# Mutating a nanobody against a Pseudomonas RNA-directed DNA polymerase

The target is an RNA-directed DNA polymerase from Pseudomonas, possibly a single domain of it.

Target sequence: MSLGRLRDRLRGLLRRARGCKMANVIERINPVLRGWAGYFKLSQSKRPLEELDGWVRHKLRCVVWRQWKQPATRVRNLMRLGLSEARASKSASNGRGPWWNSGAAHMNQALPKKLWDRLGLVSILDAINRLSRIT

Starting nanobody, numbered sequentially: QVQLQESGGGLVQPGGSLRLSCAASGFTVDGGYMSWVRQAPGEGREWVSSIVPALDFTWYADSVKGRFTIARDNVKNTLYLLMDSLKSDDTAVYYCAKHKSAAGFDEYAYWGQGTQVTVSS

The predicted pose of the binder on its target:
């Protein structure tokens, strides 16, 4: 059950990240993610690693949603990230909590995997695949 | 039409400072995913810094971290690169670039003409 313990370690780090800039949050968690990739480089099972990577991104979207705080800020930032004004307004005032919103279509569209990759977030699965090609 | 125009380059001594500007038109820098990229003579392009305003997210190449700051001025619609503690290794043409969108990444969709920075005693 080492994935469960690793998930708990990351949850602890992300709890402490609420007042931190996202760049610092990513810098703090990346070494942990690289370490996990090193431990699981010979793993035959991809699905738990894909789910963990998805869970990490979901947690980070939740951090972002909490940092935006106010509906007006959420509208502005969703539009900056490519949503129409109508979609952003509807999404920012839906009365749901941070976890629900960070898993919903509007936040997945606004903050897709490609963006996280570009911002330098380590993907455990991608890191394992890169290590396999090098060796 | 998206257009980017860099300025502020020049000759500076080691340890000196410069502020590069990138005047933008056709979009607002407040809504853009933008980067600074440099190219030294005889070398490939090297990413320097990026900003995503919606995330309040700035990040830097290891070679410039702690010395360079990316910033924006929404009133002037201008992106800046504030460079301190300049070294000879920082000599390059510096380009401002805009990504096509924050949500659907392509690399760099729009480029400026570049501005020369030369660090020499």
């Amino acid at each position: 059950m080492s994935l469960g313990r690793l998930r708990d370690r990351l949850r602890g780090l992300l709890r402490r990240a609420r007042g931190c800039k996202m760049a610092n949050v990513i810098e703090r968690i990346n070494p942990v993610l690289r370490g996990w990739a090193g431990y699981f480089k010979l793993s035959q099972s991809k699905r738990p690693l894909e789910e963990l990577d998805g869970w990490v991104r979901h947690k980070l979207r939740c951090v972002v949603w909490r940092q935006w705080k106010q509906p007006a800020t959420r509208v502005r930032n969703l539009m900056r990230l490519g949503l129409s004004e109508a979609r952003a307004s509807k999404s920012a005032s839906n009365g749901r909590g941070p976890w629900w919103n960070s898993g919903a279509a509007h936040m997945n569209q606004a903050l897709p995997k490609k963006l996280w990759d570009r911002l330098g977030l380590v993907s455990i699965l991608d890191a394992i695949n890169r290590l396999s090609r090098i060796t | 039409q998206v257009q980017l125009q860099e300025s502020g380059g020049g000759l500076v001594q080691p340890g000196g400072s410069l502020r590069l500007s990138c005047a933008a038109s056709g979009f607002t820098v407040d809504g853009g995913y933008m980067s600074w990229v440099r190219q030294a003579p005889g070398e490939g392009r090297e990413w320097v810094s990026s900003i995503v305003p919606a995330l309040d997210f700035t990040w830097y190449a290891d070679s410039v971290k702690g010395r360079f700051t990316i910033a924006r001025d929404n009133v002037k619609n201008t992106l800046y690169l504030l460079m301190d503690s300049l070294k000879s290794d920082d000599t390059a043409v510096y380009y401002c670039a805009k990504h096509k969108s924050a949500a659907g990444f392509d690399e760099y969709a729009y480029w400026g003409q570049g501005t020369q920075v030369t660090v020499s005693s």

All structures and binding effects here are computed predictions that only experiments could confirm.

## Trial 1: Phe57Ala

Problem: In the binder's CDR2, Phe57 rests against target Met22, Ala23, Ile26 and Leu119. What happens when alanine replaces it?

Solution: Predicted binding is about the same, and the starting design remains the parent, our best so far. Ala57 makes no lasting contact, but binder Trp59 now meets target Ala23, which may compensate.

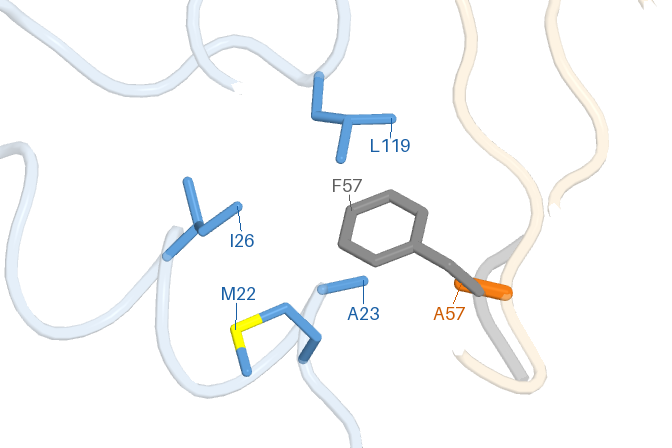
Phe57Ala beside target Met22, Ala23, Ile26 and Leu119, with the old side chain gray, the new one orange and target residues blue. Dashes in these pictures mark polar contacts in a single prediction; the discussion ignores those that don't recur across predictions.

## Trial 2: Val52Tyr

Problem: Val52 in CDR2 only grazes target Leu81 and Leu119. How does the larger tyrosine fare?

Solution: It is expected to hurt, so the parent stays. The variant has no reliably modelled pose; perhaps the ring needs more room than this site offers.

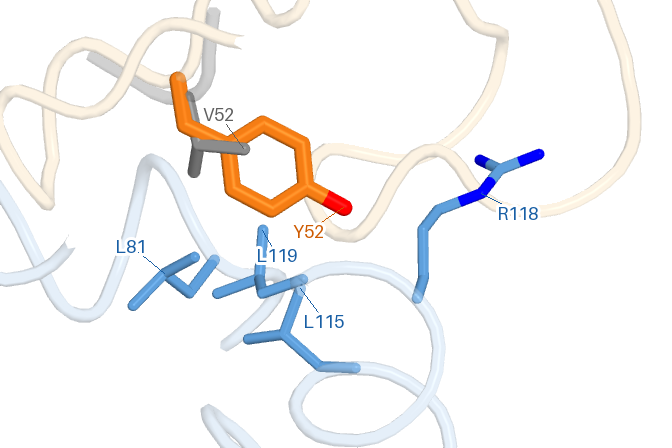
Val52Tyr with target Leu81, Leu115, Arg118 and Leu119.

## Trial 3: Ala54Leu

Problem: Ala54 in CDR2 nestles against target Asn77, Arg80 and Leu81, and its backbone hydrogen-bonds to Trp68. What does leucine do here?

Solution: The prediction hardly moves, and alanine stays. Leu54 keeps only the Asn77 and Leu81 contacts. Binder Asp30 loses its backbone hydrogen bond to target Arg80, while binder Ala102 reaches target Pro112, possibly offsetting the losses.

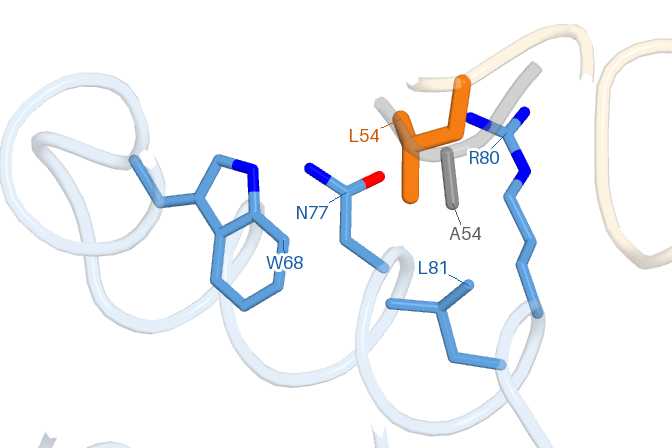
Ala54Leu with target Trp68, Asn77, Arg80 and Leu81.

## Trial 4: Leu55Lys, Glu107Ile and Tyr108Thr

Problem: Leu55 in CDR2 lies against target Val64 and Leu111. In CDR3, Glu107 forms a salt bridge with target Arg118, and Tyr108 has no steady partner. What follows from lysine, isoleucine and threonine, respectively?

Solution: A large predicted loss leaves the parent in place. No dependable pose emerges. Putting charge on a hydrophobic patch and removing a salt bridge are both plausible causes, but the trial cannot separate the mutations.

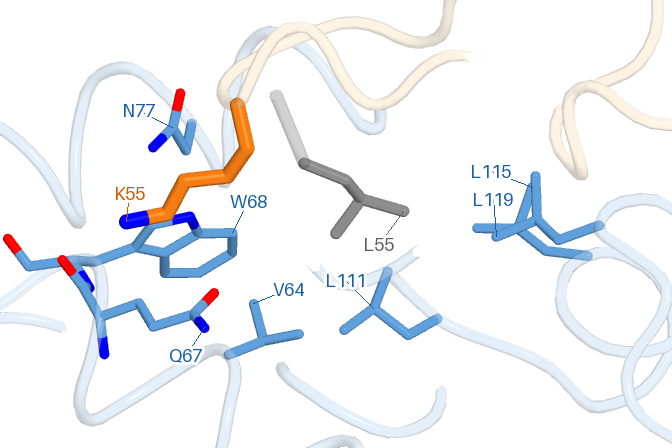
Leu55Lys laid onto the parent's pose, amid target residues including Val64, Trp68 and Leu111.

## Trial 5: Leu55Trp, Asp106Gly and Tyr108Trp

Problem: Binder Leu55, beside target Val64 and Leu111, now becomes tryptophan. In CDR3, Asp106, which brushes target Arg118, becomes glycine, and the unengaged Tyr108 becomes tryptophan. How does this set compare?

Solution: It is expected to hurt badly and is dropped. The pose is uncertain, so we can only guess: tryptophan may crowd the leucine's site, or glycine may loosen CDR3.

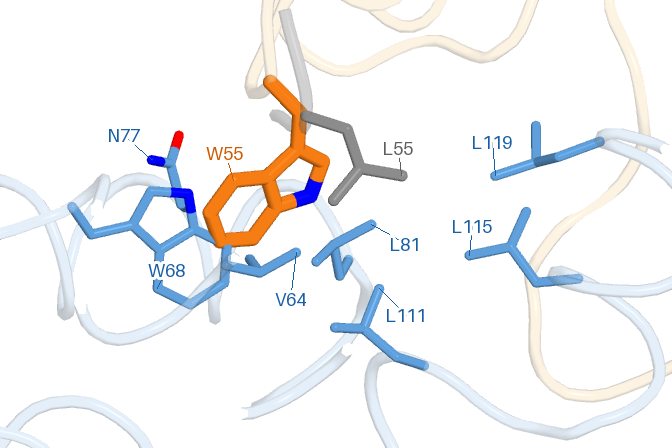
Leu55Trp laid onto the parent's pose, amid target residues including Val64, Trp68 and Leu111.

## Trial 6: Pro53Gln, Ala54Tyr and Trp59Asp

Problem: In CDR2, Pro53 skims target Arg80, Ala54 contacts target Trp68, Asn77, Arg80 and Leu81, and Trp59 leans on target Leu119. What if they become glutamine, tyrosine and aspartate?

Solution: The predicted loss is large, and the parent stands. The variant cannot be placed with confidence. A less rigid loop, crowding at position 54 and charge beside a leucine could each contribute.

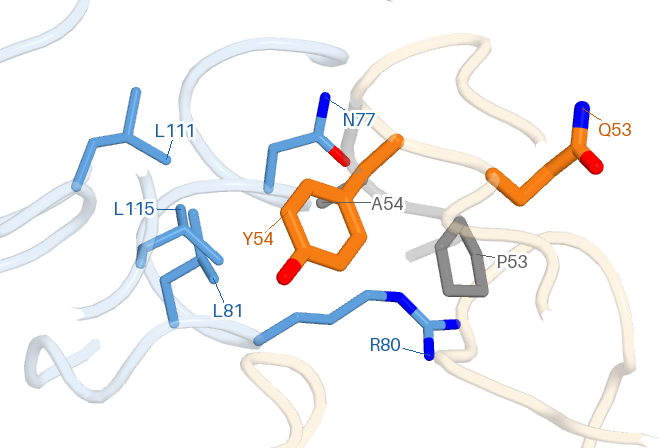
Ala54Tyr and Pro53Gln with target Asn77, Arg80, Leu81, Leu111 and Leu115.

## Trial 7: Trp59Glu

Problem: Binder Trp59 touches target Leu119, next to the positive Arg118. How does glutamate do as the only mutation?

Solution: It brings a large predicted loss, so tryptophan stays. With no trustworthy pose to inspect, the likely reason is that a carboxylate cannot replace a broad ring over a hydrophobic surface. That also fits the preceding trial's aspartate.

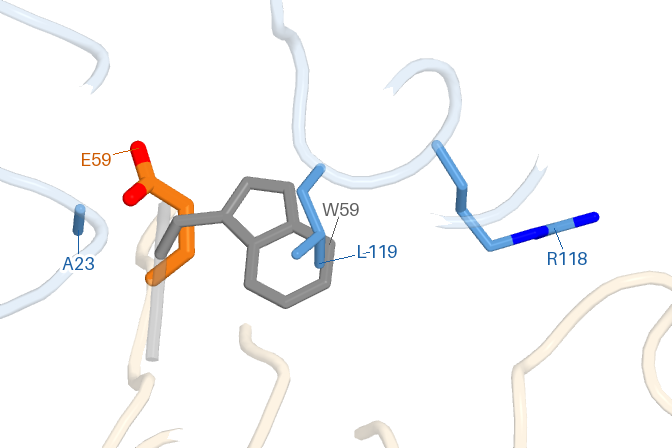
Trp59Glu with target Ala23, Arg118 and Leu119.

## Trial 8: Phe105Pro

Problem: Phe105 in CDR3 lies against target Lys114 and Leu115. What comes of exchanging it for proline?

Solution: The mutation is expected to help, and this variant becomes the parent. Pro105 contacts target Lys114 and Arg118. A compact residue may sit more comfortably against this helix, and proline may also steady the loop.

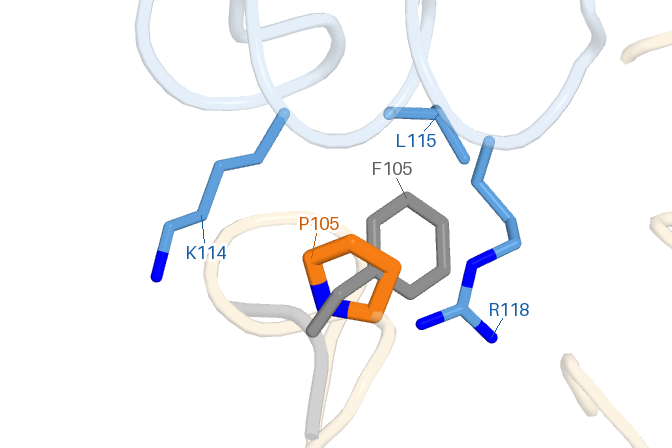
Phe105Pro with target Lys114, Leu115 and Arg118.

## Trial 9: Tyr33Val

Problem: Tyr33 in CDR1 rests on target Leu115. Does shrinking it to valine matter?

Solution: Predicted binding holds level, and the parent is retained. Val33 only brushes target Arg118, and binder Pro105 leaves target Lys114. In possible compensation, binder Asp30 settles against target Arg80, and the backbones of binder Gly32 and Ala102 hydrogen-bond to target Arg80 and Arg118, respectively.

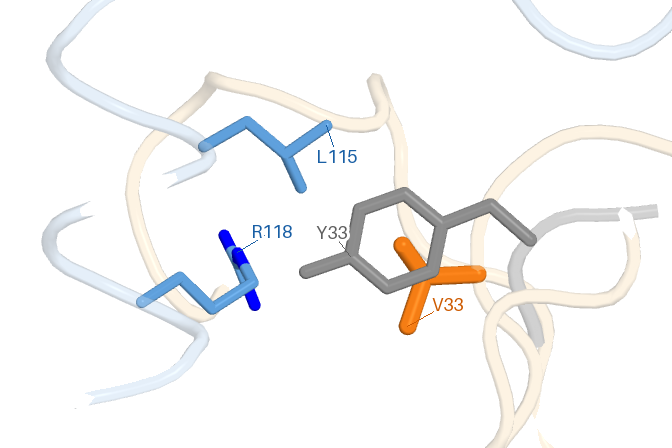
Tyr33Val with target Leu115 and Arg118.

## Trial 10: Asp56Ser, Ala103Phe and Tyr108Gln

Problem: Asp56 in CDR2 grazes target Lys21. In CDR3, Ala103 skims target Gln109, Pro112 and Lys114, and Tyr108 just reaches target Arg118. What do serine, phenylalanine and glutamine bring?

Solution: Together they give a predicted loss and are set aside. Ser56 and Gln108 find no stable partner, and Phe103 scarcely meets target Lys114. Binder Tyr33 gains target Arg118, but binder Pro105 loses Lys114. The loop may fit less well, though no single mutation can be blamed.

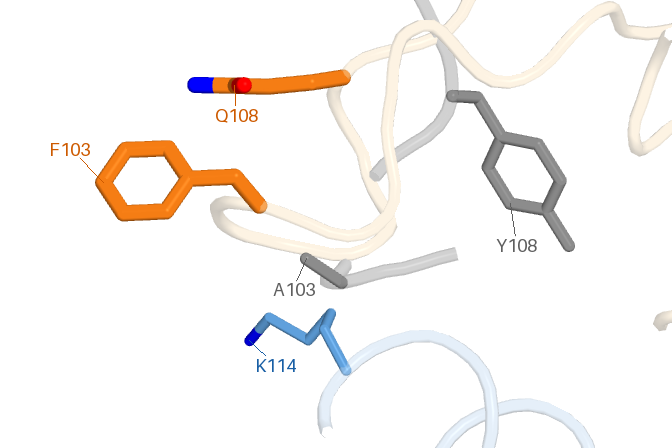
Ala103Phe and Tyr108Gln with target Lys114, the parent laid onto the variant's pose.

## Trial 11: Gly31Asp

Problem: Gly31 in CDR1 makes glancing contact with target Arg80. What is the effect of aspartate?

Solution: A predicted gain makes this the new parent. Asp31 lies against target Arg80 and forms salt bridges with it and Arg76, while binder Asp30 also pairs with Arg76. Negative charge probably suits this arginine-bearing helix.

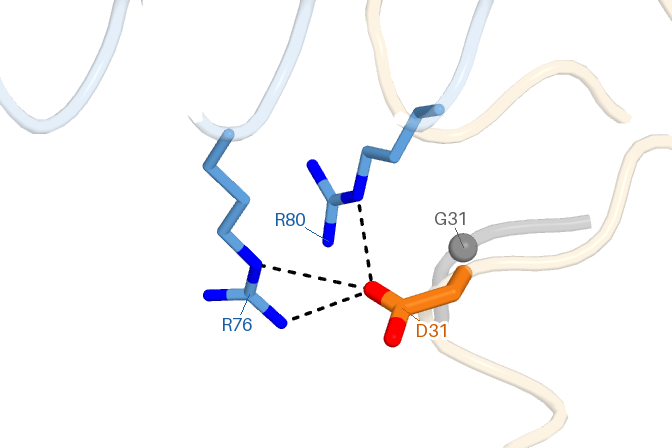
Gly31Asp with target Arg76 and Arg80.

## Trial 12: Gly104Tyr

Problem: Gly104 in CDR3 has no steady contact with the target. What should we expect from tyrosine?

Solution: It is expected to help and is carried forward. Tyr104 makes no lasting contact either, so its own contacts do not explain the result. Binder Ala102 now reaches target Leu115, suggesting an indirect effect on loop shape.

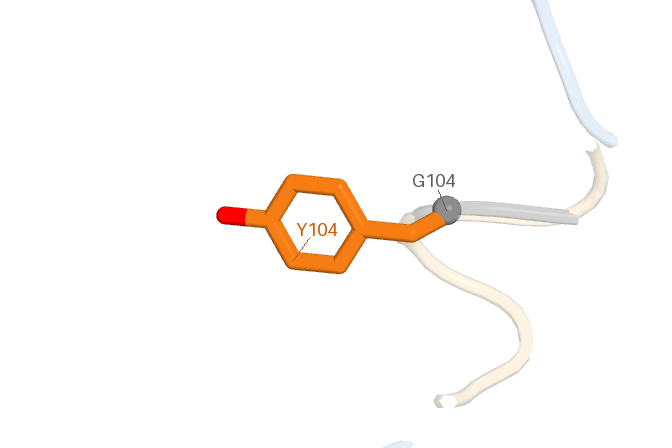
Gly104Tyr, with no target residue near enough to draw.

## Trial 13: Ala102Met

Problem: Ala102 in CDR3 sits against target Leu81 and Leu115. How does the longer methionine fare?

Solution: The result is a predicted loss, and the parent keeps alanine. Met102 holds Leu81 but loses Leu115, and binder framework Arg72 approaches the like-charged target Arg80. Methionine may be hard to accommodate with these particular neighbours.

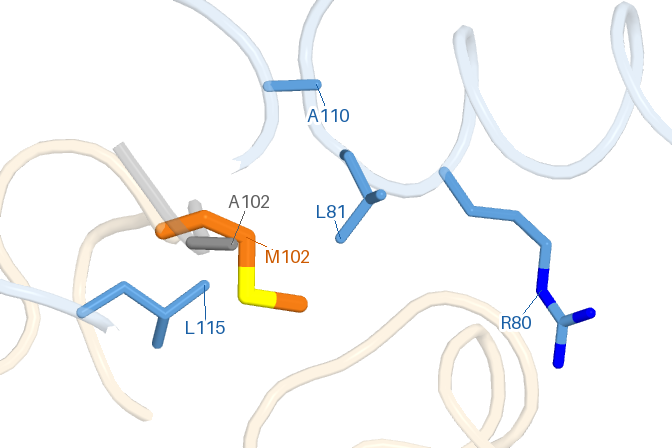
Ala102Met with target Arg80, Leu81, Ala110 and Leu115.

## Trial 14: Pro105Trp

Problem: Binder Pro105 now contacts target Lys114, Leu115 and Arg118, with a backbone hydrogen bond to Arg118. What does tryptophan change?

Solution: It is expected to hurt greatly, so proline remains. Trp105 touches the same residues but hydrogen-bonds to the Lys114 backbone instead, and binder Asp106 loses a salt bridge with target Arg118. Bulk may displace the loop, consistent with proline outranking phenylalanine.

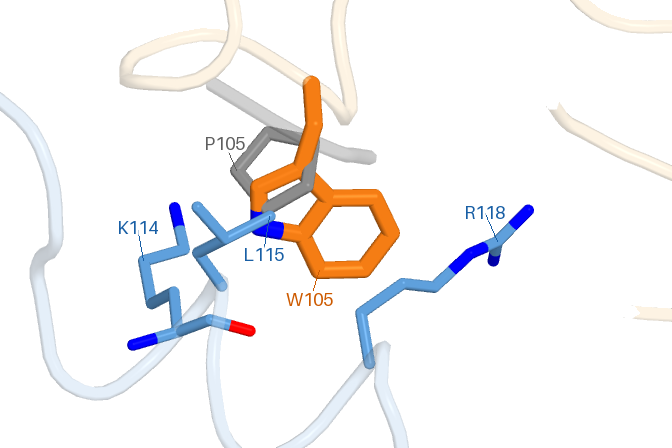
Pro105Trp with target Lys114, Leu115 and Arg118.

## Trial 15: Ala103Ser

Problem: Ala103 in CDR3 lightly touches target Leu81, Gln109 and Pro112. What does adding a hydroxyl do?

Solution: Little changes in the prediction, and the parent stays. Ser103 hydrogen-bonds to the backbone of target Gln109, and binder Tyr33 meets target Leu115. Repulsion as binder Arg72 nears target Arg80, or the cost of stripping water from serine, may cancel these additions.

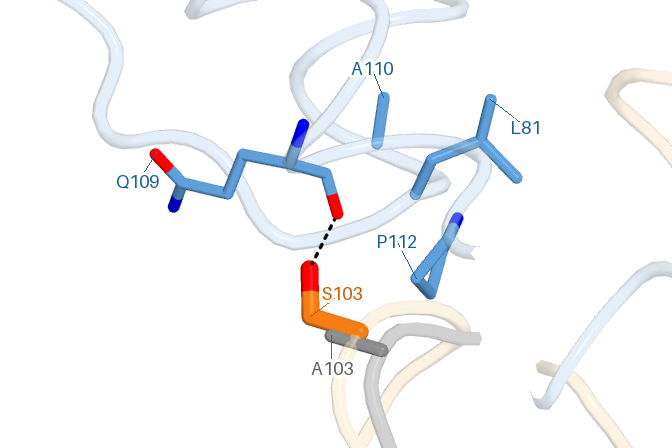
Ala103Ser with target Leu81, Gln109, Ala110 and Pro112.

## Trial 16: Tyr33Val, Ala102Met and Pro105Ala

Problem: Binder Tyr33 brushes target Leu115 and Arg118. In CDR3, Ala102 contacts target Leu81 and Leu115, and Pro105 engages target Lys114, Leu115 and Arg118. What happens with valine, methionine and alanine together?

Solution: The combination yields a predicted gain and becomes the parent. Met102 spans target Leu81, Pro112 and Leu115; Ala105 rests on Leu115, which Val33 grazes. Binder framework Trp47 meets target Arg118. At target Arg80, binder Gly32 gains a backbone hydrogen bond, Asp30 trades its own for packing, and Asp31 loses its packing and salt bridge. Since Tyr33Val alone is neutral and Ala102Met alone is expected to hurt, smaller neighbours may make room for methionine, but the credit belongs to the set.

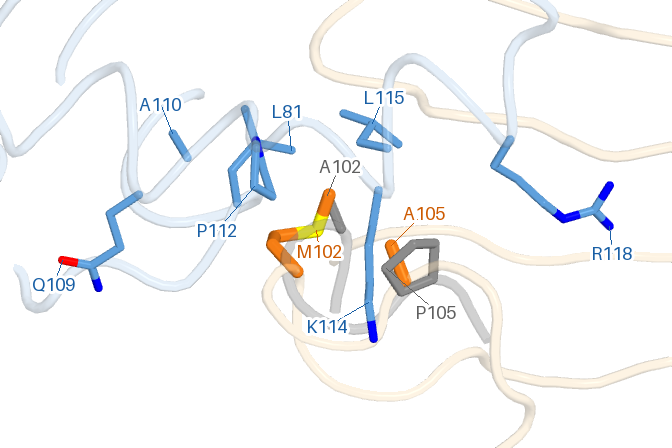
Ala102Met and Pro105Ala amid target residues including Leu81, Pro112, Leu115 and Arg118.

## The resulting design

The best design overall carries Gly31Asp, Tyr33Val, Ala102Met, Gly104Tyr and Phe105Ala. It shows a large predicted gain over the start, and its interface is modelled with confidence.

Final sequence: QVQLQESGGGLVQPGGSLRLSCAASGFTVDDGVMSWVRQAPGEGREWVSSIVPALDFTWYADSVKGRFTIARDNVKNTLYLLMDSLKSDDTAVYYCAKHKSMAYADEYAYWGQGTQVTVSS

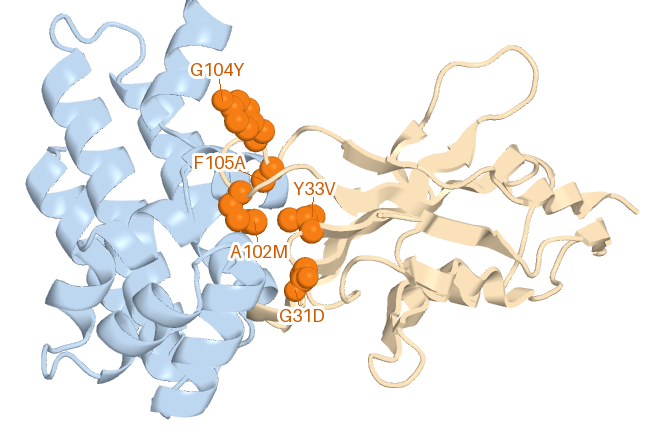
The final complex, with the target pale blue, the binder pale orange and side chains that differ from the start as orange spheres.

What does this target want from a binder? The predictions favor a hydrophobic CDR2, with Ala54 beside target Leu81, Leu55 against target Val64 and Leu111, and Trp59 retained. Binder Phe57 makes broad contact yet tolerates alanine. In CDR1, they favor acidic residues at positions 30 and 31 near target Arg76 and Arg80, although only Asp30 keeps a salt bridge in the final model.

In CDR3, they favor tyrosine at 104, a compact residue at 105 against target Leu115, and methionine at 102 when Val33 and Ala105 accompany it. Binder Ser50 and Tyr108 supply hydrogen bonds to target Arg118. The predictions argue against large aromatic rings at binder positions 52 and 105, negative charge at 59 and, less certainly because other mutations come with them, lysine or tryptophan at 55.